Target, a MerR family transcriptional regulator from Actinomycetes: MSATEYTHPEQSRHRENEREPSRDIRFDIGELAELTKIQPSALRFYERHGILRSAGRLGGRRIFDMTGVHQLAAIDYWREAGFTVEEIAGLVSDANTKDETQKAAATRLAELDRFIEQAERAKQFLRHVIECAHPTLTECPYYLAHLQDRVEEIVSGTYQRGQHLRLQPMTGAPRSKRSAAG

Starting minibinder, 69 residues: QTADEIVADLAQQMSMEDLISHARYTLEELEEDDDDIPPGEPPALLLAALGRYLREYGGEDAWARVFLQ

A model of the two together, with the target as the first chain:
């Protein structure tokens, strides 16, 4: 059963297989890119790193199957957790053990937890700004308490300046340098 | 789809480190005979667009890590 997956191109014999049609679907790289919304150059880049594998070539063109789609789904999950393509290649390498993968995941999980805590603090600050009923923010006790908390972190040396959230810039918001030009 | 639009799309889903690595790979494609590159996306145009993006958004070292190595 396991030895009948495919036949070498030069062999004339055919293997009879009863397969679900969806399991036999093939894609060239353009079709795979359209299906997955991943650029063809990215698909070639993933293949070069060994994290995406073509099923073979037909007429000089790469051919992919549903195994390739599963590999892309896995890449997507690891990438969403913040791993680089090089890191993912290491994680899926034959040299890597399950224990090493679990350790990497645990380390990243702790990093994500810290990021979530930062996001929650940012949300609380913004809620207090939005909900302030005072004529100015400098009169808002909750706003001033947030400022004082940050001052104490800075003075005590517990504040890590390089670990801010990275959000998309607000579009259309005025900036003093740019609004003067326009 | 222009090369700059392709790079903008890549940047939505790739870290700066991945974009640098991708640009190095694209440079290798230019220097090697890879026979399965779709005709609508020449590596030279993609590499130029990646270079513009890296220079603009990647700090002074990102571009150099691709093109001065």
């Amino acid at each position: 059963m396991s030895a009948t997956e495919y036949t070498h191109p030069e062999q004339s014999r055919h293997r009879e297989n009863e397969r679900e049609p969806s399991r036999d679907i093939r894609f060239d790289i353009g079709e795979l890119a359209e299906l997955t919304k991943i650029q063809p150059s990215a698909l070639r880049f993933y293949e070069r790193h060994g994290i995406l594998r073509s099923a073979g070539r037909l007429g000089g063109r790469r051919i992919f199957d549903m195994t390739g789609v599963h590999q892309l789904a896995a890449i997507d999950y690891w990438r969403e957790a913040g791993f680089t393509v090089e890191e993912i290649a290491g994680l899926v390498s034959d040299a890597n053990t399950k224990d090493e993968t679990q350790k990497a995941a645990a380390t990243r999980l702790a990093e994500l937890d810290r990021f979530i805590e930062q996001a929650e603090r940012a949300k609380q600050f913004l809620r207090h700004v939005i909900e302030c009923a005072h004529p100015t923010l400098t009169e808002c006790p909750y706003y001033l308490a947030h400022l004082q908390d940050r001052v104490e972190e800075i003075v005590s040396g517990t504040y890590q300046r390089g670990q801010h959230l990275r959000l998309q810039p607000m579009t259309g918001a005025p900036r003093s340098k740019r609004s003067a030009a326009g | 789809q222009t090369a700059d639009e392709i790079v903008a799309d890549l940047a939505q889903q790739m870290s700066m480190e991945d974009l640098i690595s991708h640009a190095r790979y694209t440079l290798e494609e230019l220097e090697e005979d890879d026979d399965d590159i779709p005709p609508g996306e020449p590596p030279a145009l993609l590499l130029a667009a990646l270079g513009r993006y890296l220079r603009e958004y990647g700090g002074e070292d990102a571009w150099a890590r691709v093109f001065l190595q």

The target site combines a partly nonpolar helical surface, around Ala42 and Phe45, with a positively charged flank formed by Arg44, Arg48, Arg57, Arg61 and Arg62. The binder meets it with its first two helices and the acidic loop that follows.

All structures and effects of sequence changes are inferred from computation, not measured. Each design changes binder residues in the parent sequence, meaning the best sequence so far, and is compared with it.

## Design 1: I6Q and Y25D

Binder Ile6, in helix 1, rests against target Gln39, and Tyr25, in helix 2, lies across target Arg44, Phe45 and Arg48. The variant's affinity is estimated to be lower than that of the parent sequence. Gln6 keeps its partner, while Asp25 gains a salt bridge to target Arg48 and a hydrogen bond to His49 but leaves Arg44. New polar contacts may not repay the loss of a broad ring.

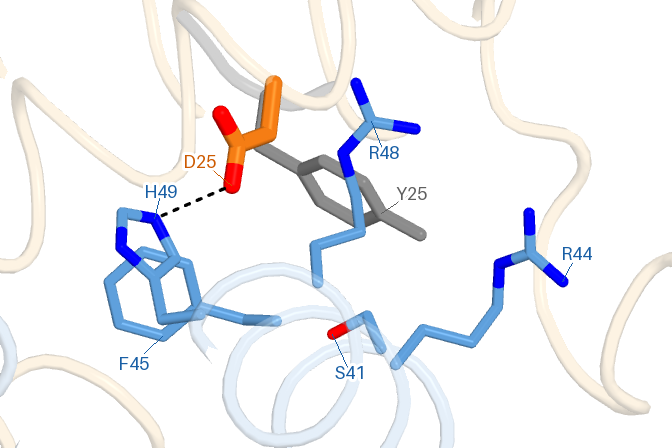
Y25D beside target Arg44, Phe45 and Arg48, with the old side chain gray, the new one orange and target residues blue. Only one of the repeated predictions is pictured each time, with dashes for its possible hydrogen bonds; the description keeps to bonds found in a majority of the models.

## Design 2: H22W and Y25D

Binder His22 hydrogen-bonds to the backbone of target Ser41 and, like Tyr25, touches target Phe45. The predicted effect on binding is strongly unfavorable. The binder cannot be placed with confidence; a bulky tryptophan may compound the loss of the tyrosine.

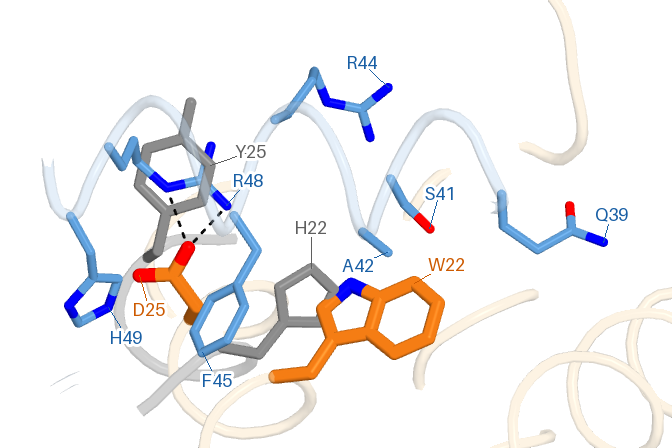
H22W and Y25D near target Ser41, Arg44, Phe45 and Arg48.

## Design 3: S21M and D36P

Binder Ser21 sits against target Phe45, while Asp36 in the loop holds target Arg62 through a salt bridge and backbone hydrogen bonds. The computed verdict is that the pair greatly destabilizes binding. No reliable pose emerges. Proline lacks both the charge and the backbone NH, and methionine could crowd the helical contact.

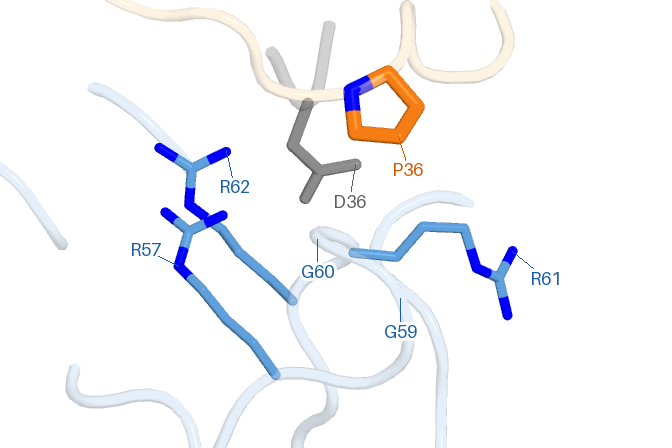
D36P near target Arg57, Arg61 and Arg62.

## Design 4: D18Y and E29A

Binder Asp18 hydrogen-bonds to the backbone of target Val85, and Glu29 pairs with target Arg44. Following these changes, predicted binding is sharply reduced. The pose becomes uncertain, plausibly because helix 2 loses an acidic anchor toward each end.

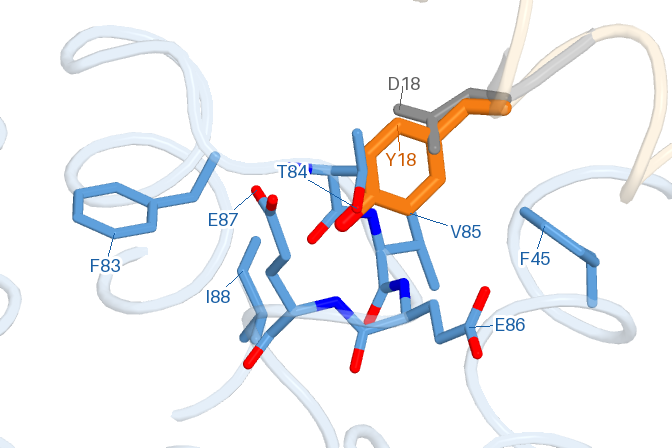
D18Y overlaid on the parent pose, near target Thr84 and Val85.

## Design 5: S21K and D36E

Binder Ser21 adjoins target Phe45, and Asp36 contacts target Arg61 and Arg62. With these changes, the binder is expected to bind far less avidly. No dependable contacts are available to explain this, though a long, positive lysine may suit this arginine-rich site poorly.

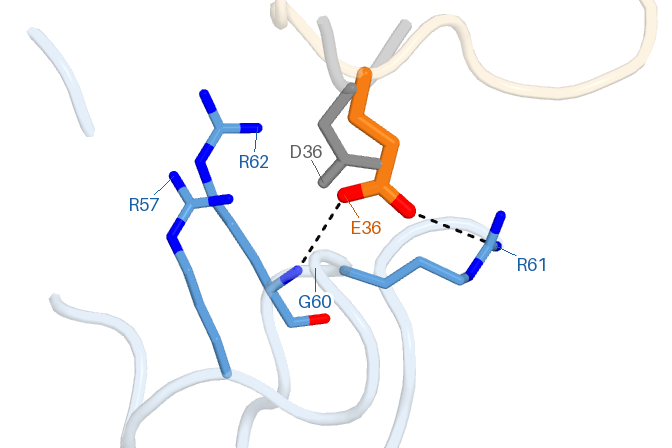
D36E near target Arg57, Arg61 and Arg62.

## Design 6: L10Q and E41L

Binder Leu10 leans on target Gln39, and Glu41 hydrogen-bonds to target Ser41. Affinity is estimated to be far below that of the parent sequence. The binder's placement is unresolved, and either lost nonpolar packing or the lost hydrogen bond could be responsible.

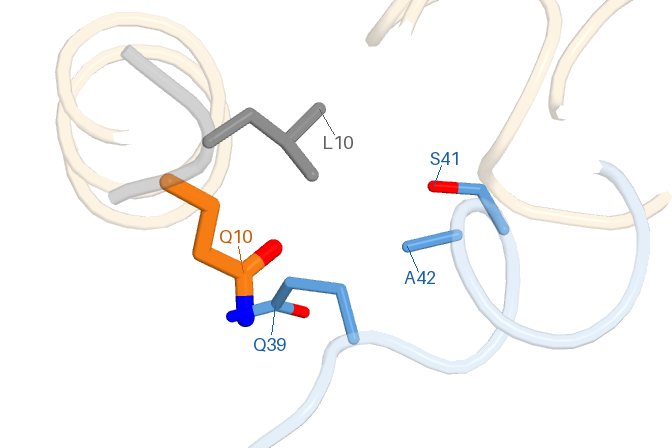
L10Q overlaid on the parent pose, near target Gln39, Ser41 and Ala42.

## Design 7: E28Q and D36E

Binder Glu28 and Asp36 form salt bridges with target Arg48 and Arg62, respectively. The prediction for this pair is unfavorable. Gln28 trades its salt bridge for a hydrogen bond. Glu36 keeps its bridge but loses a backbone hydrogen bond and the contact with target Arg61, suggesting that length matters here as well as charge.

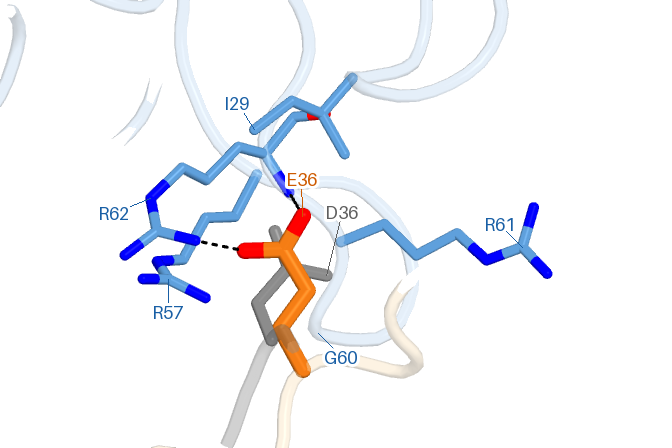
D36E with target Ile29, Arg57, Arg61 and Arg62.

## Design 8: L10R and S21A

Binder Leu10 and Ser21 touch target Gln39 and Phe45, respectively. The changes are modelled as severely destabilizing for binding. No trustworthy pose results. Arginine may be unwelcome against a basic target, but its effect cannot be separated from removal of the serine hydroxyl.

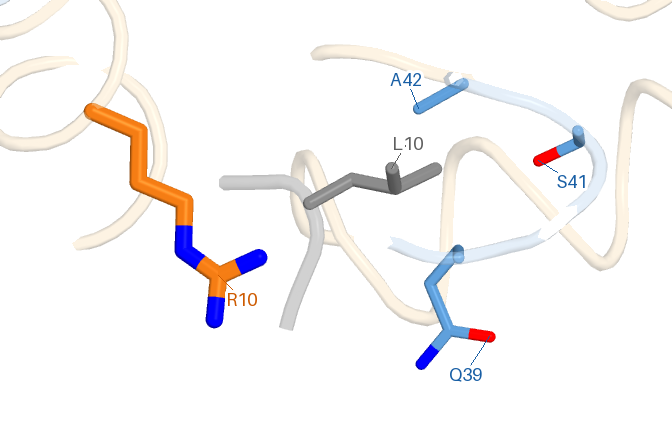
L10R overlaid on the parent pose, near target Gln39 and Ala42.

## Design 9: Q13W and D34T

The backbone of binder Gln13 hydrogen-bonds to target Arg79, and Asp34 pairs with target Arg62. After these changes, computed binding is reduced. Trp13 keeps the backbone bond and adds packing against target Ala42 and Tyr46, whereas Thr34 only grazes Arg62. The lost salt bridge may outweigh the added surface.

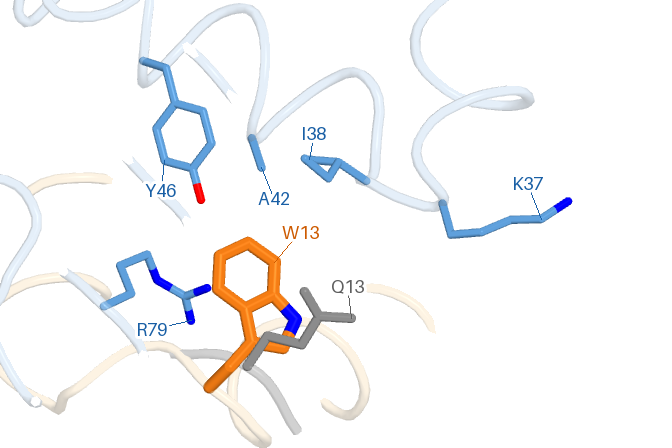
Q13W near target Ala42, Tyr46 and Arg79.

## Design 10: D9V and Q13R

Binder Asp9 and Gln13 hydrogen-bond to target Gln39 and Arg79, respectively. With both replaced, the binder is predicted to bind much less avidly. Its position is uncertain, but valine cannot supply a side-chain hydrogen bond, and the new arginine may repel target Arg79.

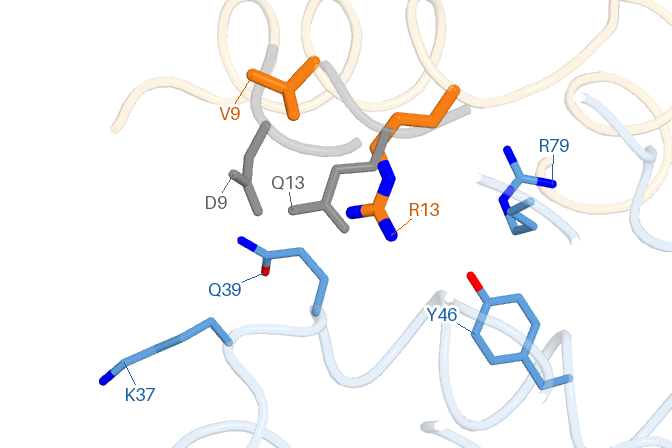
D9V and Q13R near target Lys37, Gln39 and Arg79.

## Design 11: Q1L and I6L

Binder Gln1 scarcely reaches target Gln39, against which binder Ile6 packs. Estimated affinity is much lower than that of the parent sequence. No clear pose is found, and the modest original contacts do not explain so large a drop.

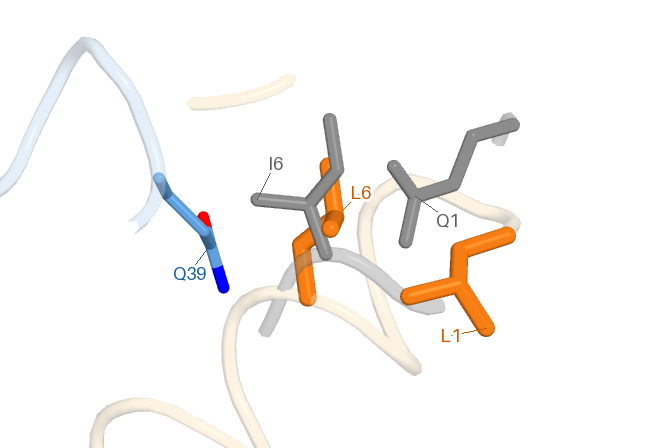
Q1L and I6L near target Gln39.

## Design 12: L10Q and Q13D

Binder Leu10 meets target Gln39, and the Gln13 backbone meets target Arg79. The computed assessment is strongly unfavorable, with no settled binding arrangement. Every pair that replaces Leu10 fares badly, which suggests a need for nonpolar packing there, although none isolates it.

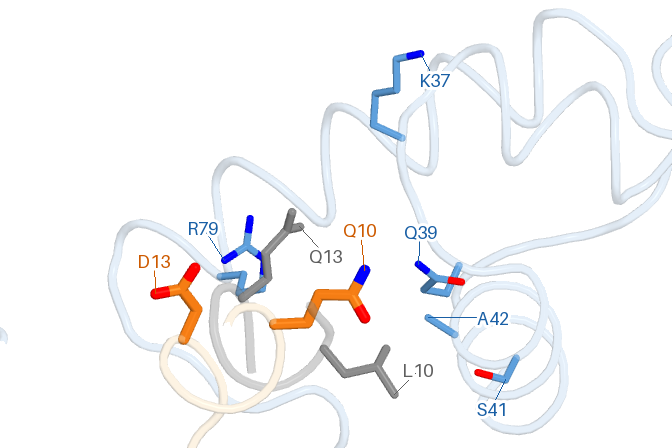
L10Q and Q13D overlaid on the parent pose, near target Gln39 and Arg79.

## Design 13: L27R and R55M

Binder Leu27, in helix 2, and Arg55, in helix 3, make no persistent target contact. The predicted verdict is stabilizing for binding, and both changes enter the parent sequence. Neither new residue engages the target, and binder Asp35 loses its salt bridge to target Arg57. The contacts do not explain the gain; an effect on the binder's own fold is possible.

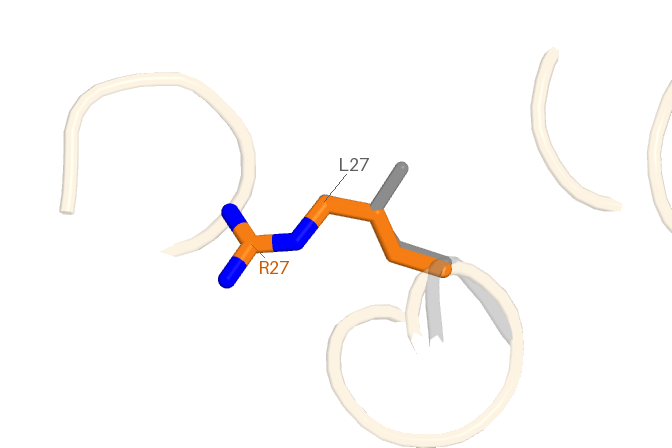
L27R, with no target residue close enough to draw.

## Design 14: D35T and L46I

Binder Asp35 now only brushes target Arg57 and Gly60, as Leu46 in helix 3 does target Ser41. Following the changes, modelled binding is reduced. Both light contacts disappear, and binder His22 loses its hydrogen bond to target Ser41 while gaining contact with Ala42. These small shifts offer no clear cause.

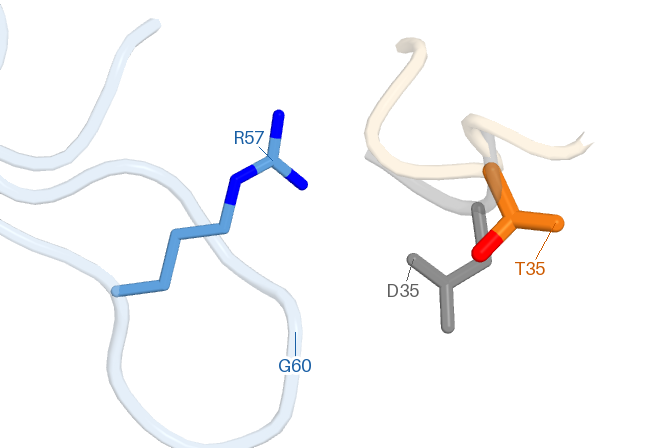
D35T near target Arg57 and Gly60.

## Design 15: D34Y and E41I

Binder Asp34 pairs with target Arg62, while Glu41 hydrogen-bonds to target Ser41 and now also pairs with Arg44. The variant is expected to bind far less avidly. Neither replacement keeps a steady target contact, although binder Asp35 regains its bridge to target Arg57. Removing these acids probably loosens the loop from the basic flank.

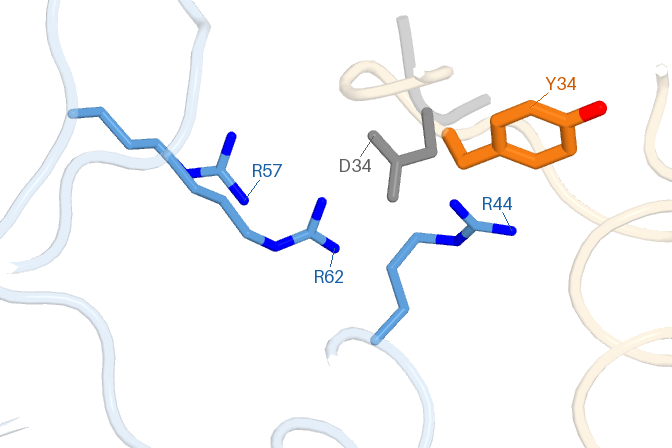
D34Y near target Arg44, Arg57 and Arg62.

## Design 16: Y25F and E29N

Binder Tyr25 covers target Arg44, Phe45 and Arg48, and Glu29 bridges to target Arg44. Affinity is estimated to be close to that of the parent sequence, which is retained. Phe25 preserves the packing, suggesting that the ring matters more than its hydroxyl. Asn29 hydrogen-bonds to target Arg48. Salt bridges to target Arg44 are lost, perhaps offset by a new one between binder Asp36 and target Arg61.

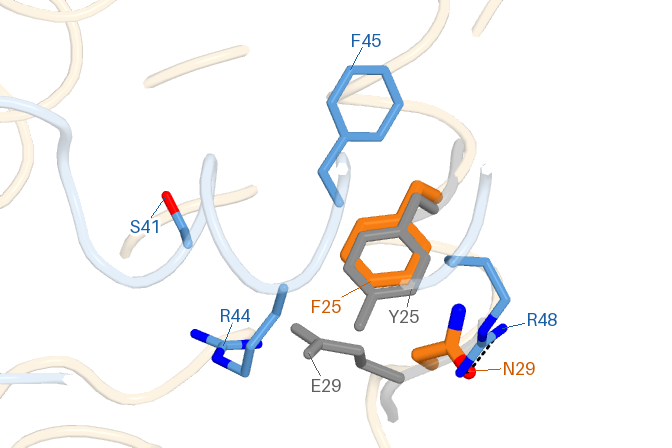
Y25F and E29N near target Arg44, Phe45 and Arg48.

## Design 17: D33P and L47F

Binder Asp33, in the loop, and Leu47, in helix 3, have no lasting contact with the target. The predicted effect is favorable, and both changes join the parent sequence. The new residues also stay off the target, but binder His22 and Asp34 gain packing against target Ala42 and Arg44, respectively. Proline may stiffen the loop in a useful shape, or phenylalanine may improve packing within the binder.

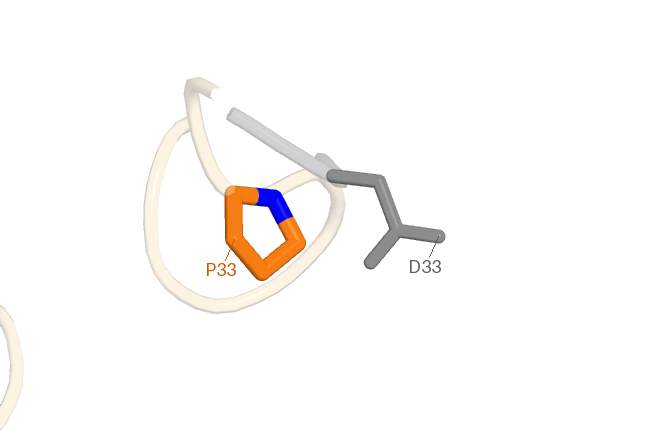
D33P, with the earlier binder overlaid on the new pose and no target residue close enough to draw.

## Design 18: M14D and P38E

Binder Met14 lies against target Ala42 and Phe45, and Pro38 against target Pro40. The pair is computed to be greatly destabilizing for binding. No credible pose remains, plausibly because charged groups replace nonpolar side chains at nonpolar contacts.

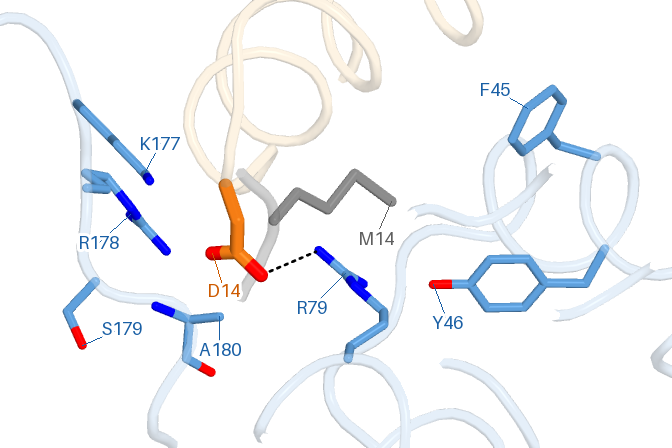
M14D near target Phe45, Tyr46 and Arg79.

## Final sequence and target preferences

Design 17 is the best overall. It carries L27R, D33P, L47F and R55M, and is predicted to bind far better than the starting binder, with a confidently modelled interface.

Final sequence: QTADEIVADLAQQMSMEDLISHARYTREELEEPDDDIPPGEPPALLFAALGRYLMEYGGEDAWARVFLQ

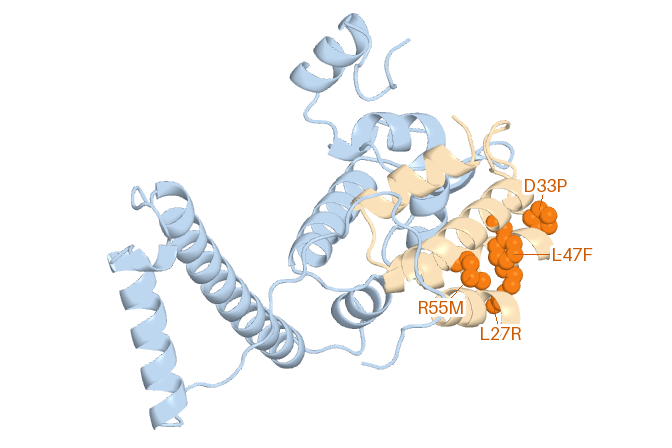
The final complex, with the target pale blue, the binder pale orange and side chains that differ from the start as orange spheres.

Because changes come in pairs, preferences at single positions are inferences. The predictions favor nonpolar binder residues at Ile6 and Leu10, with Asp9 as a hydrogen-bonding partner, around target Gln39. Around target Phe45, they favor the binder's nonpolar Met14, small Ser21, hydrogen-bonding His22 and an aromatic ring at position 25, either tyrosine or phenylalanine.

They also favor precisely placed acids: binder Asp18 at the backbone of target Val85, Glu28 at target Arg48, Asp34 and Asp36 at target Arg62, and Glu41 at target Ser41 and Arg44. Binder Glu29 appears more replaceable. Predicted binding suffers in designs that put charge on the nonpolar contacts, enlarge positions 21 or 22, or remove or lengthen the loop's contacting acids. The predicted gains come from keeping the contact residues and changing positions outside the interface.